A cysteine sits among the leucines, prolines and glutamates that line the β-strands of this site on a HutD-family protein from Alphaproteobacteria. The binder set against it is a 68-residue minibinder. All structures and binding outcomes described here are computed predictions, and none has been measured.

Target sequence: MKILRAADYQWMAWKNGGGETAEILAFPPGASMDDFDWRISMADVASDGPFSLFPGIDRTLTFLSGDGVALDIEGQGRVVLAPSSPPLAFPGDVPVTASLTGGPVRDLNVMTRRGRYSHRVLPIEVEGHCELPIGSDIAFLFCRNGEVSVGDARLGALDAVMTRRGLLDLSGTASLCLVLLRNE

Starting binder sequence: MKERVEIIRSSDIPAFLRDGVKLIHIYSPDGKGKVKLYGFKEDFLEFKKEMIETLRSYGREPDIKELD

This is the structural model for those sequences.
């Protein structure tokens, strides 16, 4: 089990000044933005504008904080990502334009290379002590808010763990994102 | 004791997504803890299958109840 601490994330400003991104984890280790198989990151979107294109990538965005952002996705139309929105999946290689509905938005971004990996993102809420069965090759548990112990590790907001198939021992009160990665 | 799993179509799910979205409650055997998950129909079916297989590999049989 690999622990990823919010305090260790390196936030990098975009060249256009419209936001920042923190890479949480990527595979293979040392992969560039052109050759990763999968990548999990957070973004702070502070201005309207187009998204970068990622050839051959499927992506899912999950709202974390802010007022909301409308996404104009070629082939899908306009979708709003807001506090109660489910994770939004779309191809990373189609044009997307963002329009903030108010102040800046933070989202969780999961990207996988089509044909190499696929992913699912499921919002979860934990209360008390329970075991979560994990059936995927790789799982990523991202704490949105609250506190949760995962085995012996204590997670607070924006902390994460990467784990594998098995029973995951959860204890606490927290909202999380479960990211299930599958090699294809 | 068995993990209790309730599969429901919840009014807490935003109206524009209620079709094809499922809510699962996984309760600890003593009923004191729970995990609540949301998933689209296809994602949910795959997760449910994997959950059951995983629990069975540990010698556990979940008590699954589907609610409206």
């Amino acid at each position: 089990m690999k622990i990823l601490r919010a305090a260790d994330y390196q936030w990098m400003a975009w060249k256009n000044g419209g936001g920042e991104t923190a890479e949480i984890l990527a595979f293979p280790p040392g992969a560039s933005m052109d050759d990763f198989d999968w990548r999990i990151s957070m973004a702070d979107v502070a201005s309207d504008g187009p998204f970068s294109l990622f050839p051959g990538i499927d992506r899912t965005l999950t709202f974390l904080s802010g007022d909301g952002v409308a996404l104009d996705i070629e082939g899908q139309g306009r979708v709003v990502l807001a506090p109660s929105s489910p994770p939004l999946a779309f191809p990373g290689d189609v044009p997307v334009t963002a329009s903030l509905t108010g102040g800046p938005v933070r989202d969780l971004n999961v990207m996988t290379r089509r044909g190499r990996y696929s992913h699912r993102v499921l919002p979860i809420e934990v209360e008390g002590h329970c075991e979560l069965p994990i059936g995927s090759d790789i799982a990523f548990l991202f704490c949105r808010n609250g506190e949760v112990s995962v085995g012996d590790a204590r997670l607070g907001a924006l902390d994460a763990v990467m784990t594998r198939r098995g029973l995951l021992d959860l204890s606490g009160t927290a909202s999380l994102c479960l990211v299930l990665l599958r090699n294809e | 004791m068995k993990e209790r799993v309730e599969i429901i179509r919840s009014s807490d799910i935003p109206a524009f997504l209620r079709d094809g979205v499922k809510l699962i409650h996984i309760y600890s055997p003593d009923g004191k803890g729970k995990v609540k998950l949301y998933g689209f129909k296809e994602d949910f079916l795959e997760f449910k299958k994997e959950m059951i297989e995983t629990l069975r590999s540990y010698g556990r049989e979940p008590d699954i109840k589907e609610l409206d």

The binder's third strand pairs with the target backbone at P123, E125 and E127, close to that cysteine, C130. Its helix covers target L122, P133 and L167. Residues numbered up to 68 below are the binder's, and higher numbers are the target's. Each trial is compared with the reference, the best design so far, and its edits are kept only if it becomes the new reference.

In trial 1, G20S+K22I+F40K is predicted to strengthen binding. Positions 20 and 22 have no lasting contact with the target in either form. Lysine at 40, on the third strand, gives up the phenylalanine's contact with target P86, and binder L17 also leaves that proline. The contacts do not explain the gain. This variant becomes the reference.

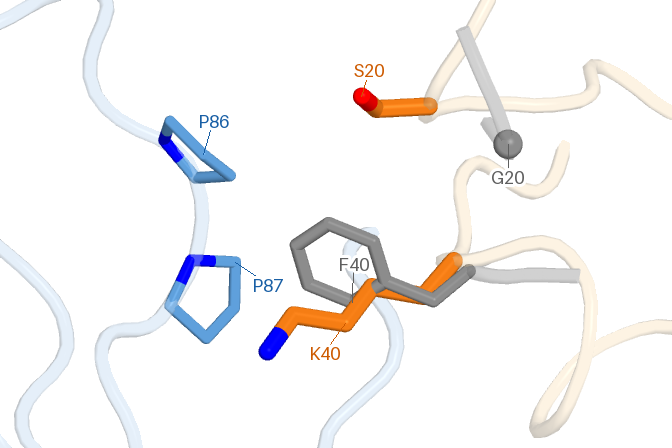
F40K and G20S are shown with target P86 and P87, with old side chains in gray, new ones in orange and target residues in blue. Each close-up shows one of several predicted models, with close polar atoms joined by dashes; a bond that most other predictions lack is treated as absent in the text.

Trial 2, K36L+M51R+R60I, greatly reduces predicted binding. The variant has no reliable placement on the target. In the reference, K36 pairs with the E125 backbone, helix residue M51 rests on P133, and loop residue R60 forms a salt bridge with E131. Putting a charge against proline and removing that bridge are both plausible costs.

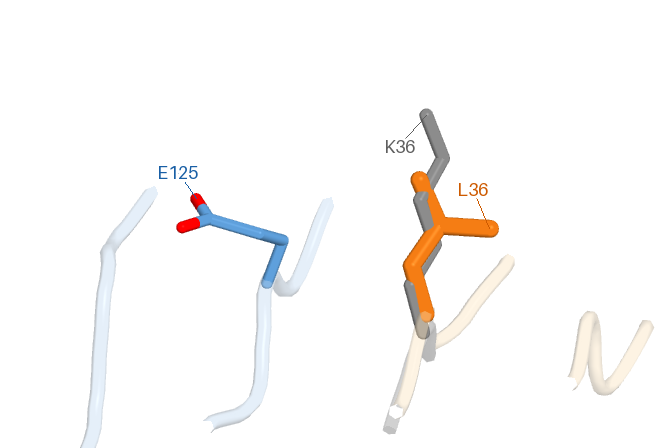
K36L is shown with target E125.

With G33Y+D43V+E50V, trial 3 comes out far behind in the prediction. Again, no bound arrangement is modelled with confidence. G33 lies beside target residues 127 to 130, where a tyrosine may not fit, while the valines replace helix residues that touch R120 and G135.

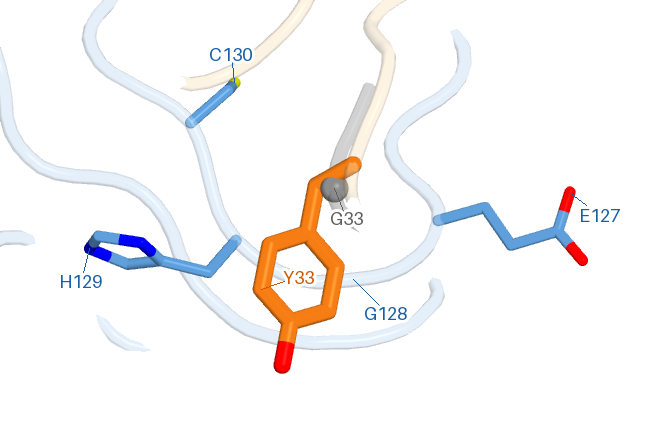
G33Y is shown with target E127, G128, H129 and C130.

Trial 4, L23S+D30N, leaves predicted binding essentially unchanged. Neither the second-strand position nor the loop position steadily engages the target before or after, although binder Y38 loses contact with E125.

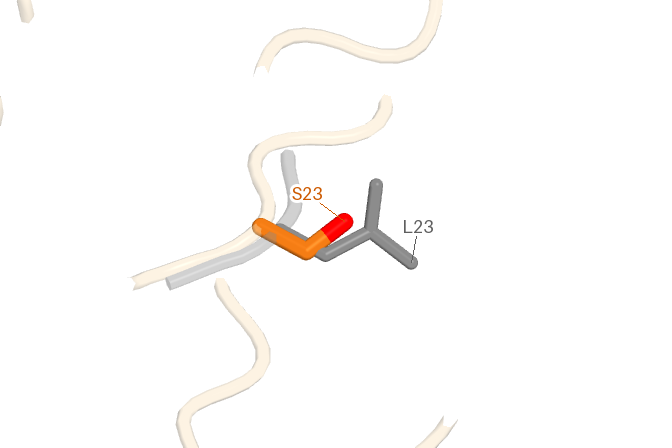
L23S is shown, with no target residue near enough to draw.

In trial 5, K36Y+L37F+R60P is predicted to weaken binding. Y36 keeps its backbone bond and leans on E125, and F37 reaches L122 as well as I124. However, the E131 salt bridge disappears, and binder K34, Y38 and E50 lose packing. These losses may outweigh the new aromatic contacts.

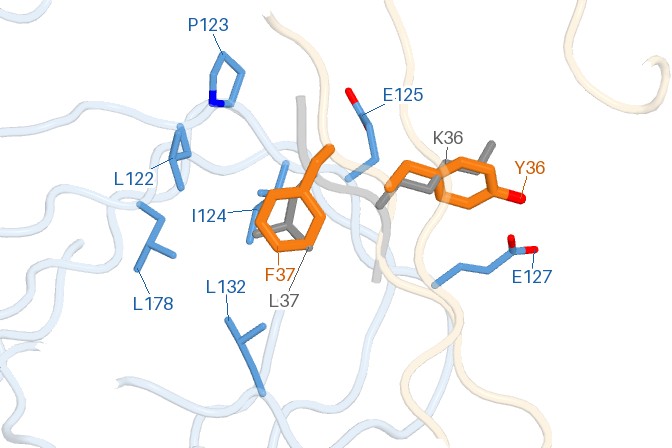
L37F and K36Y are shown with target residues including L122, I124 and E125.

For V35Y+E46D+Y58F, in trial 6, predicted binding is about the same. Y35 extends from I124 and C130 to V126 and L132, while the shorter D46 keeps the salt bridge to R120 but loses R182. Gain and loss may cancel. F58 still covers G166 and L167, suggesting that the tyrosine hydroxyl is dispensable.

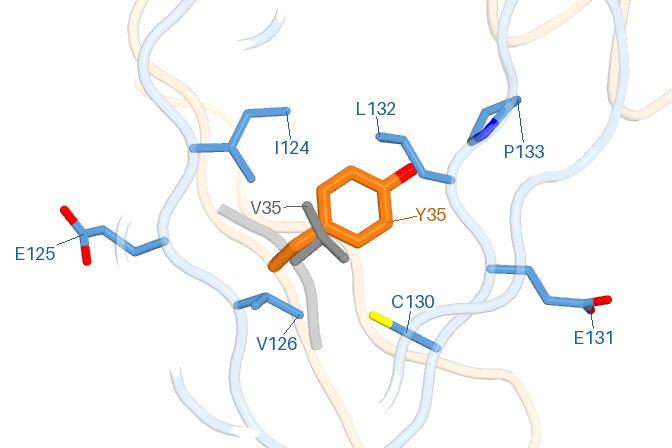
V35Y is shown with target residues including I124, V126, C130 and L132.

Trial 7, Y38I+E46D+R60F, comes out behind in the prediction. I38 keeps the backbone bond to P123 but lacks the ring's packing against P123 and E125. D46 holds neither target arginine here, and F60 trades the E131 bridge for contact with L167. Lost packing and lost charge pairing could both contribute.

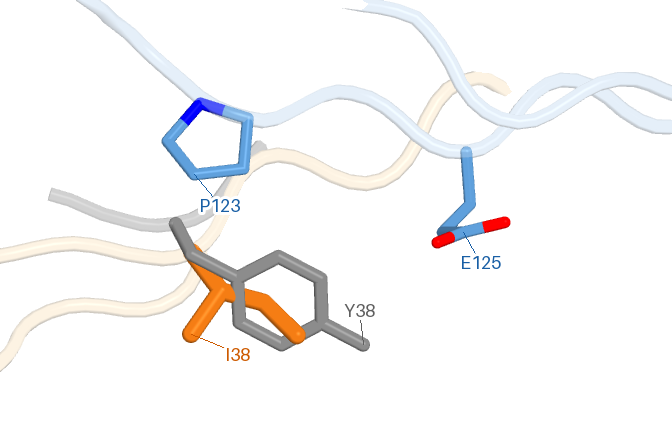
Y38I is shown with target P123 and E125.

S28T+T54Y+Y58L, in trial 8, makes little difference to predicted binding. T28 stays against C130. On the helix, Y54 leaves P133 and spreads over G135, R165, G166 and L167, while L58 retains only L167. Binder E50 gains a hydrogen bond to S136, but the broader contact brings no evident benefit.

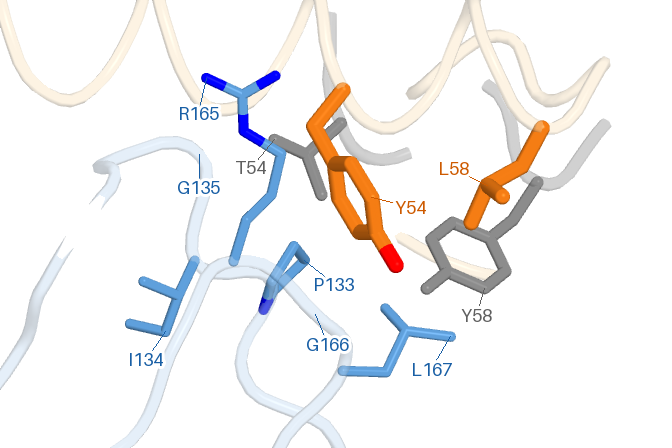
T54Y and Y58L are shown with target residues including P133, R165, G166 and L167.

In trial 9, K34F+Y38L+Y58I reduces predicted binding. F34 keeps its backbone bond and packing with E127 but cannot form a salt bridge. L38 loses side-chain contact with P123 and E125, and I58 loses G166. As in trial 7, an aliphatic residue appears to cover the target strand less well than Y38.

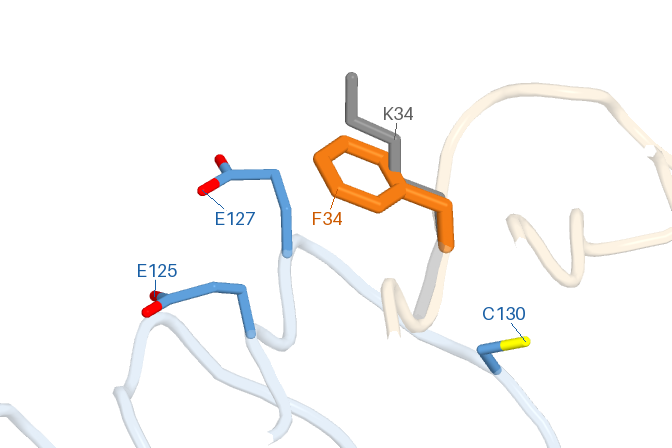
K34F is shown with target E125, E127 and C130.

With I26W+S28Q+D43E, in trial 10, predicted binding is improved. The longer Q28 stays on C130 and reaches the E131 backbone with a hydrogen bond, while binder K32 pairs with the H129 backbone. W26 only grazes P133, and E43 moves off R120. Binder F44 gains L122 and P123 as Y38 loses its contacts. The new bonds around the cysteine may account for the gain, though no edit is isolated. All three enter the reference.

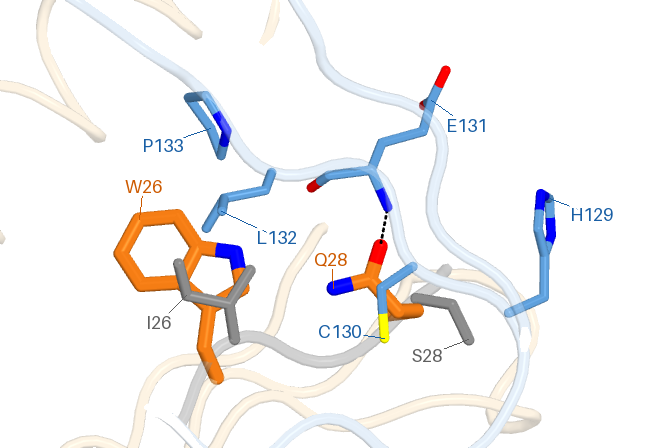
S28Q and I26W are shown with target H129 through P133.

Trial 11, G33S+K34S+Y58R, is predicted to weaken binding sharply. S33 touches G128 and hydrogen-bonds to H129, but the pairing of binder K32 with H129 is lost, as is the contact of V35 with I124. S34 keeps only its backbone bond to E127, and R58 remains on L167. Even a small side chain at 33 may shift the strand.

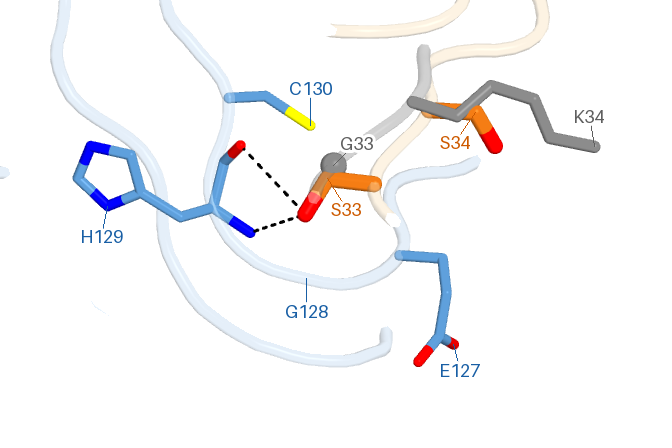
G33S and K34S are shown with target E127 through C130.

K32N+L37V+L55W puts trial 12 behind in the prediction. N32 loses the backbone bond to H129, which G33 takes up. V37 touches L122 and I124, and W55 stays on P133, but binder V35 loses I124 and F44 loses its packing. A poorer hydrophobic fit is one possible cause.

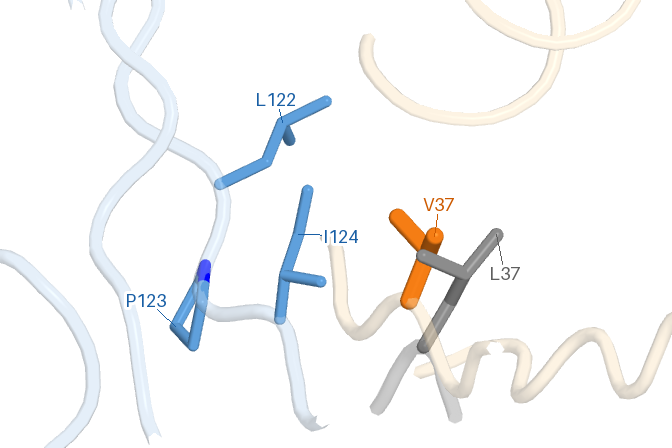
L37V is shown with target L122, P123 and I124.

In trial 13, G33Y+K34Y+R60N greatly reduces predicted binding. The binder cannot be placed reliably, so its new contacts are unknown. Bulk at 33 and removal of the arginine that pairs with E131 both echo earlier setbacks.

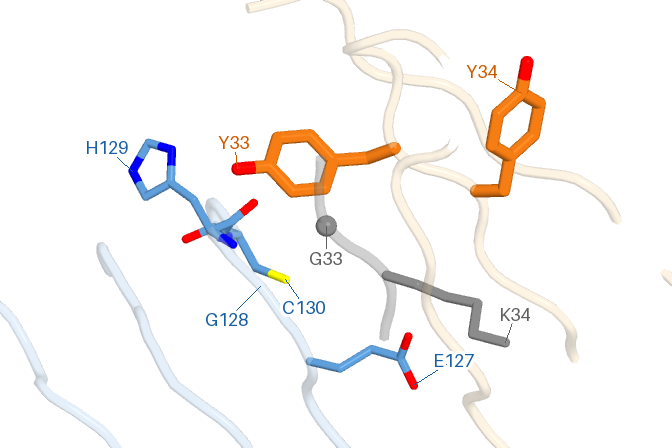
G33Y and K34Y, overlaid on the reference's pose, are shown with target E127 through C130.

Trial 14, K34Y+G39V, comes out far ahead in the prediction. Y34 preserves the backbone bond and packing with E127. Valine, well suited to a β-strand, gives position 39 a hydrophobic contact with L122 that glycine lacked. Binder F16 and L17 settle on S84 and P86, and W26 hydrogen-bonds to the E131 backbone, although F44 loses its packing. Filling the space beside L122 is a plausible explanation, but the two edits cannot be separated. Both pass into the reference.

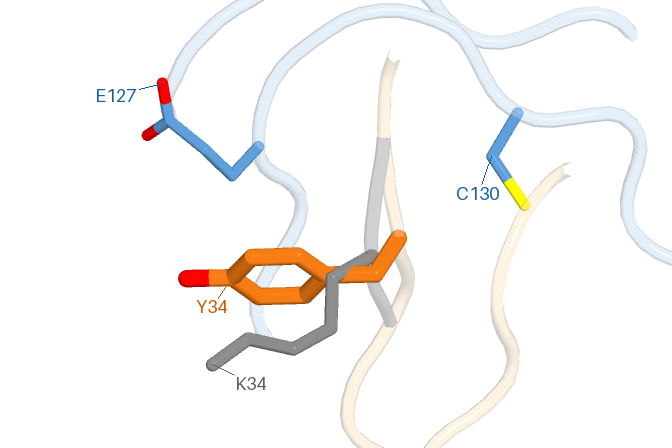
K34Y is shown with target E127 and C130.

With V35L+V39I, in trial 15, predicted binding holds roughly level. L35 keeps V126 and C130 but loses I124 and L132. I39 remains on L122, and binder K40 gains contact with P87. Both strand positions seem to tolerate a somewhat larger hydrophobic residue.

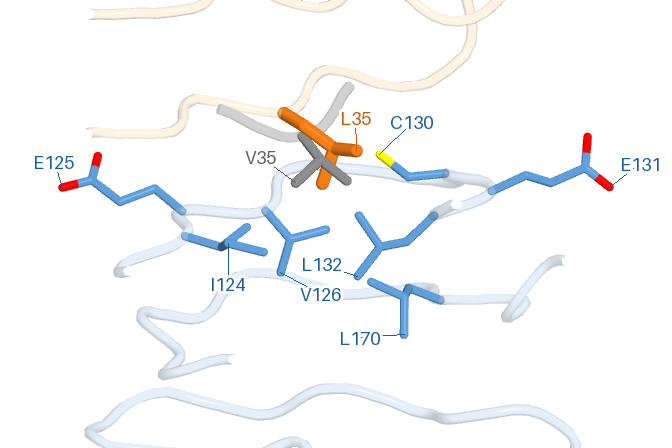
V35L is shown with target residues including I124, V126, C130 and L132.

In trial 16, G33P+Y34K+Y58R is predicted to weaken binding substantially. Proline, which has no amide hydrogen and restricts the backbone, loses the bond that G33 makes with H129, and K32 loses its own. K34 still pairs with E127, and R58 still covers G166 and L167. Disrupted strand pairing is a likely cause, though the other edits may contribute.

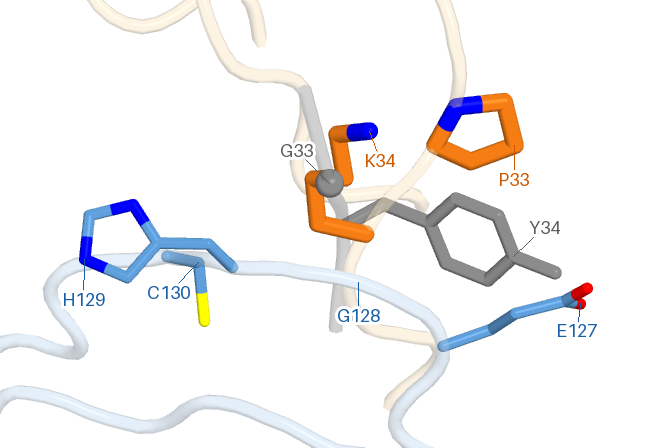
Y34K and G33P are shown with target E127 through C130.

Trial 17, F16H+Y34E+E43Y, leaves predicted binding about where it was. Loop residue H16 adds hydrogen bonding to S84, and Y43 reaches L122 and the V121 backbone. E34 stays paired with E127 but no longer rests against it, and G33 loses its H129 bond. Gains at one end of the interface may offset losses at the other.

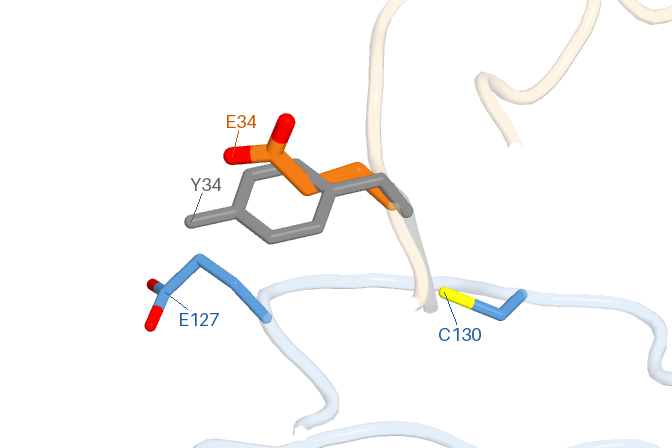
Y34E is shown with target E127 and C130.

L37H+E46Q+E50L, in trial 18, falls far behind in the prediction. The more polar H37 keeps I124 but loses L132. Neutralizing the helix glutamates removes their salt bridges to R120 and R182. A hydrogen bond from Q46 and a new bridge from E43, both to R120, apparently do not compensate.

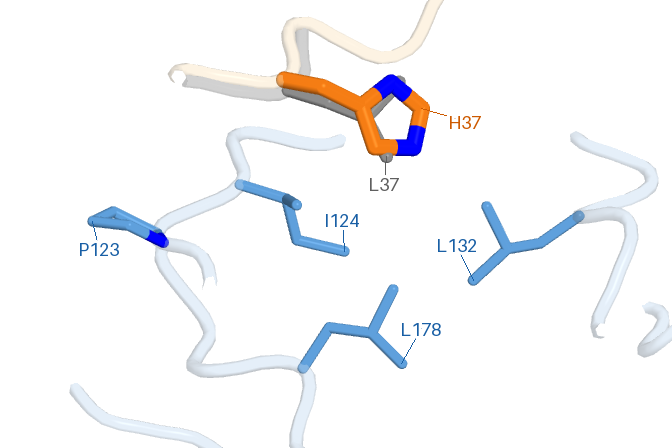
L37H is shown with target P123, I124, L132 and L178.

The best design overall is that of trial 14, which carries G20S+K22I+I26W+S28Q+K34Y+G39V+F40K+D43E. Its predicted binding is greatly improved over the start, and its interface is modelled with confidence.

Final binder sequence: MKERVEIIRSSDIPAFLRDSVILIHWYQPDGKGYVKLYVKKEEFLEFKKEMIETLRSYGREPDIKELD

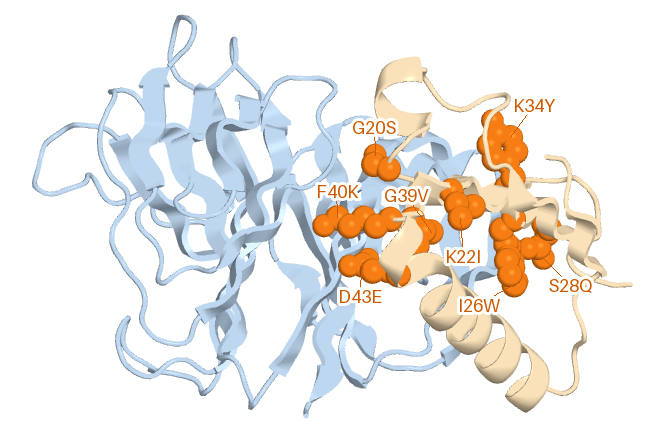
The whole final complex is shown with the target in pale blue, the binder in pale orange and side chains that differ from the start as orange spheres.

Because the edits come in groups, preferences at single positions remain inferences. The predictions favor a binder whose residues 32 to 38 pair with the target backbone from H129 to P123, with glycine at 33. Along that strand they favor hydrophobic residues at 35 and 39, leucine at 37 and tyrosine at 38, covering target L122, P123, I124, V126, C130 and L132. Tyrosine suits 34, although the backbone bond there survives varied side chains. Nearby, W26 and Q28 supply hydrogen bonds to the E131 backbone.

On the helix, the favored design lays F47, M51, T54 and L55 over the target surface from L122 to P133, with an uncharged residue at 58 against L167. Acidic residues at 46 and 50 face target R120 and R182, and R60 faces E131. The predictions argue against any replacement of G33 or R60 tried here, aliphatic residues at 38, changes in shape or polarity at 37, arginine at 51 or 58, and removal of the helix's negative charges.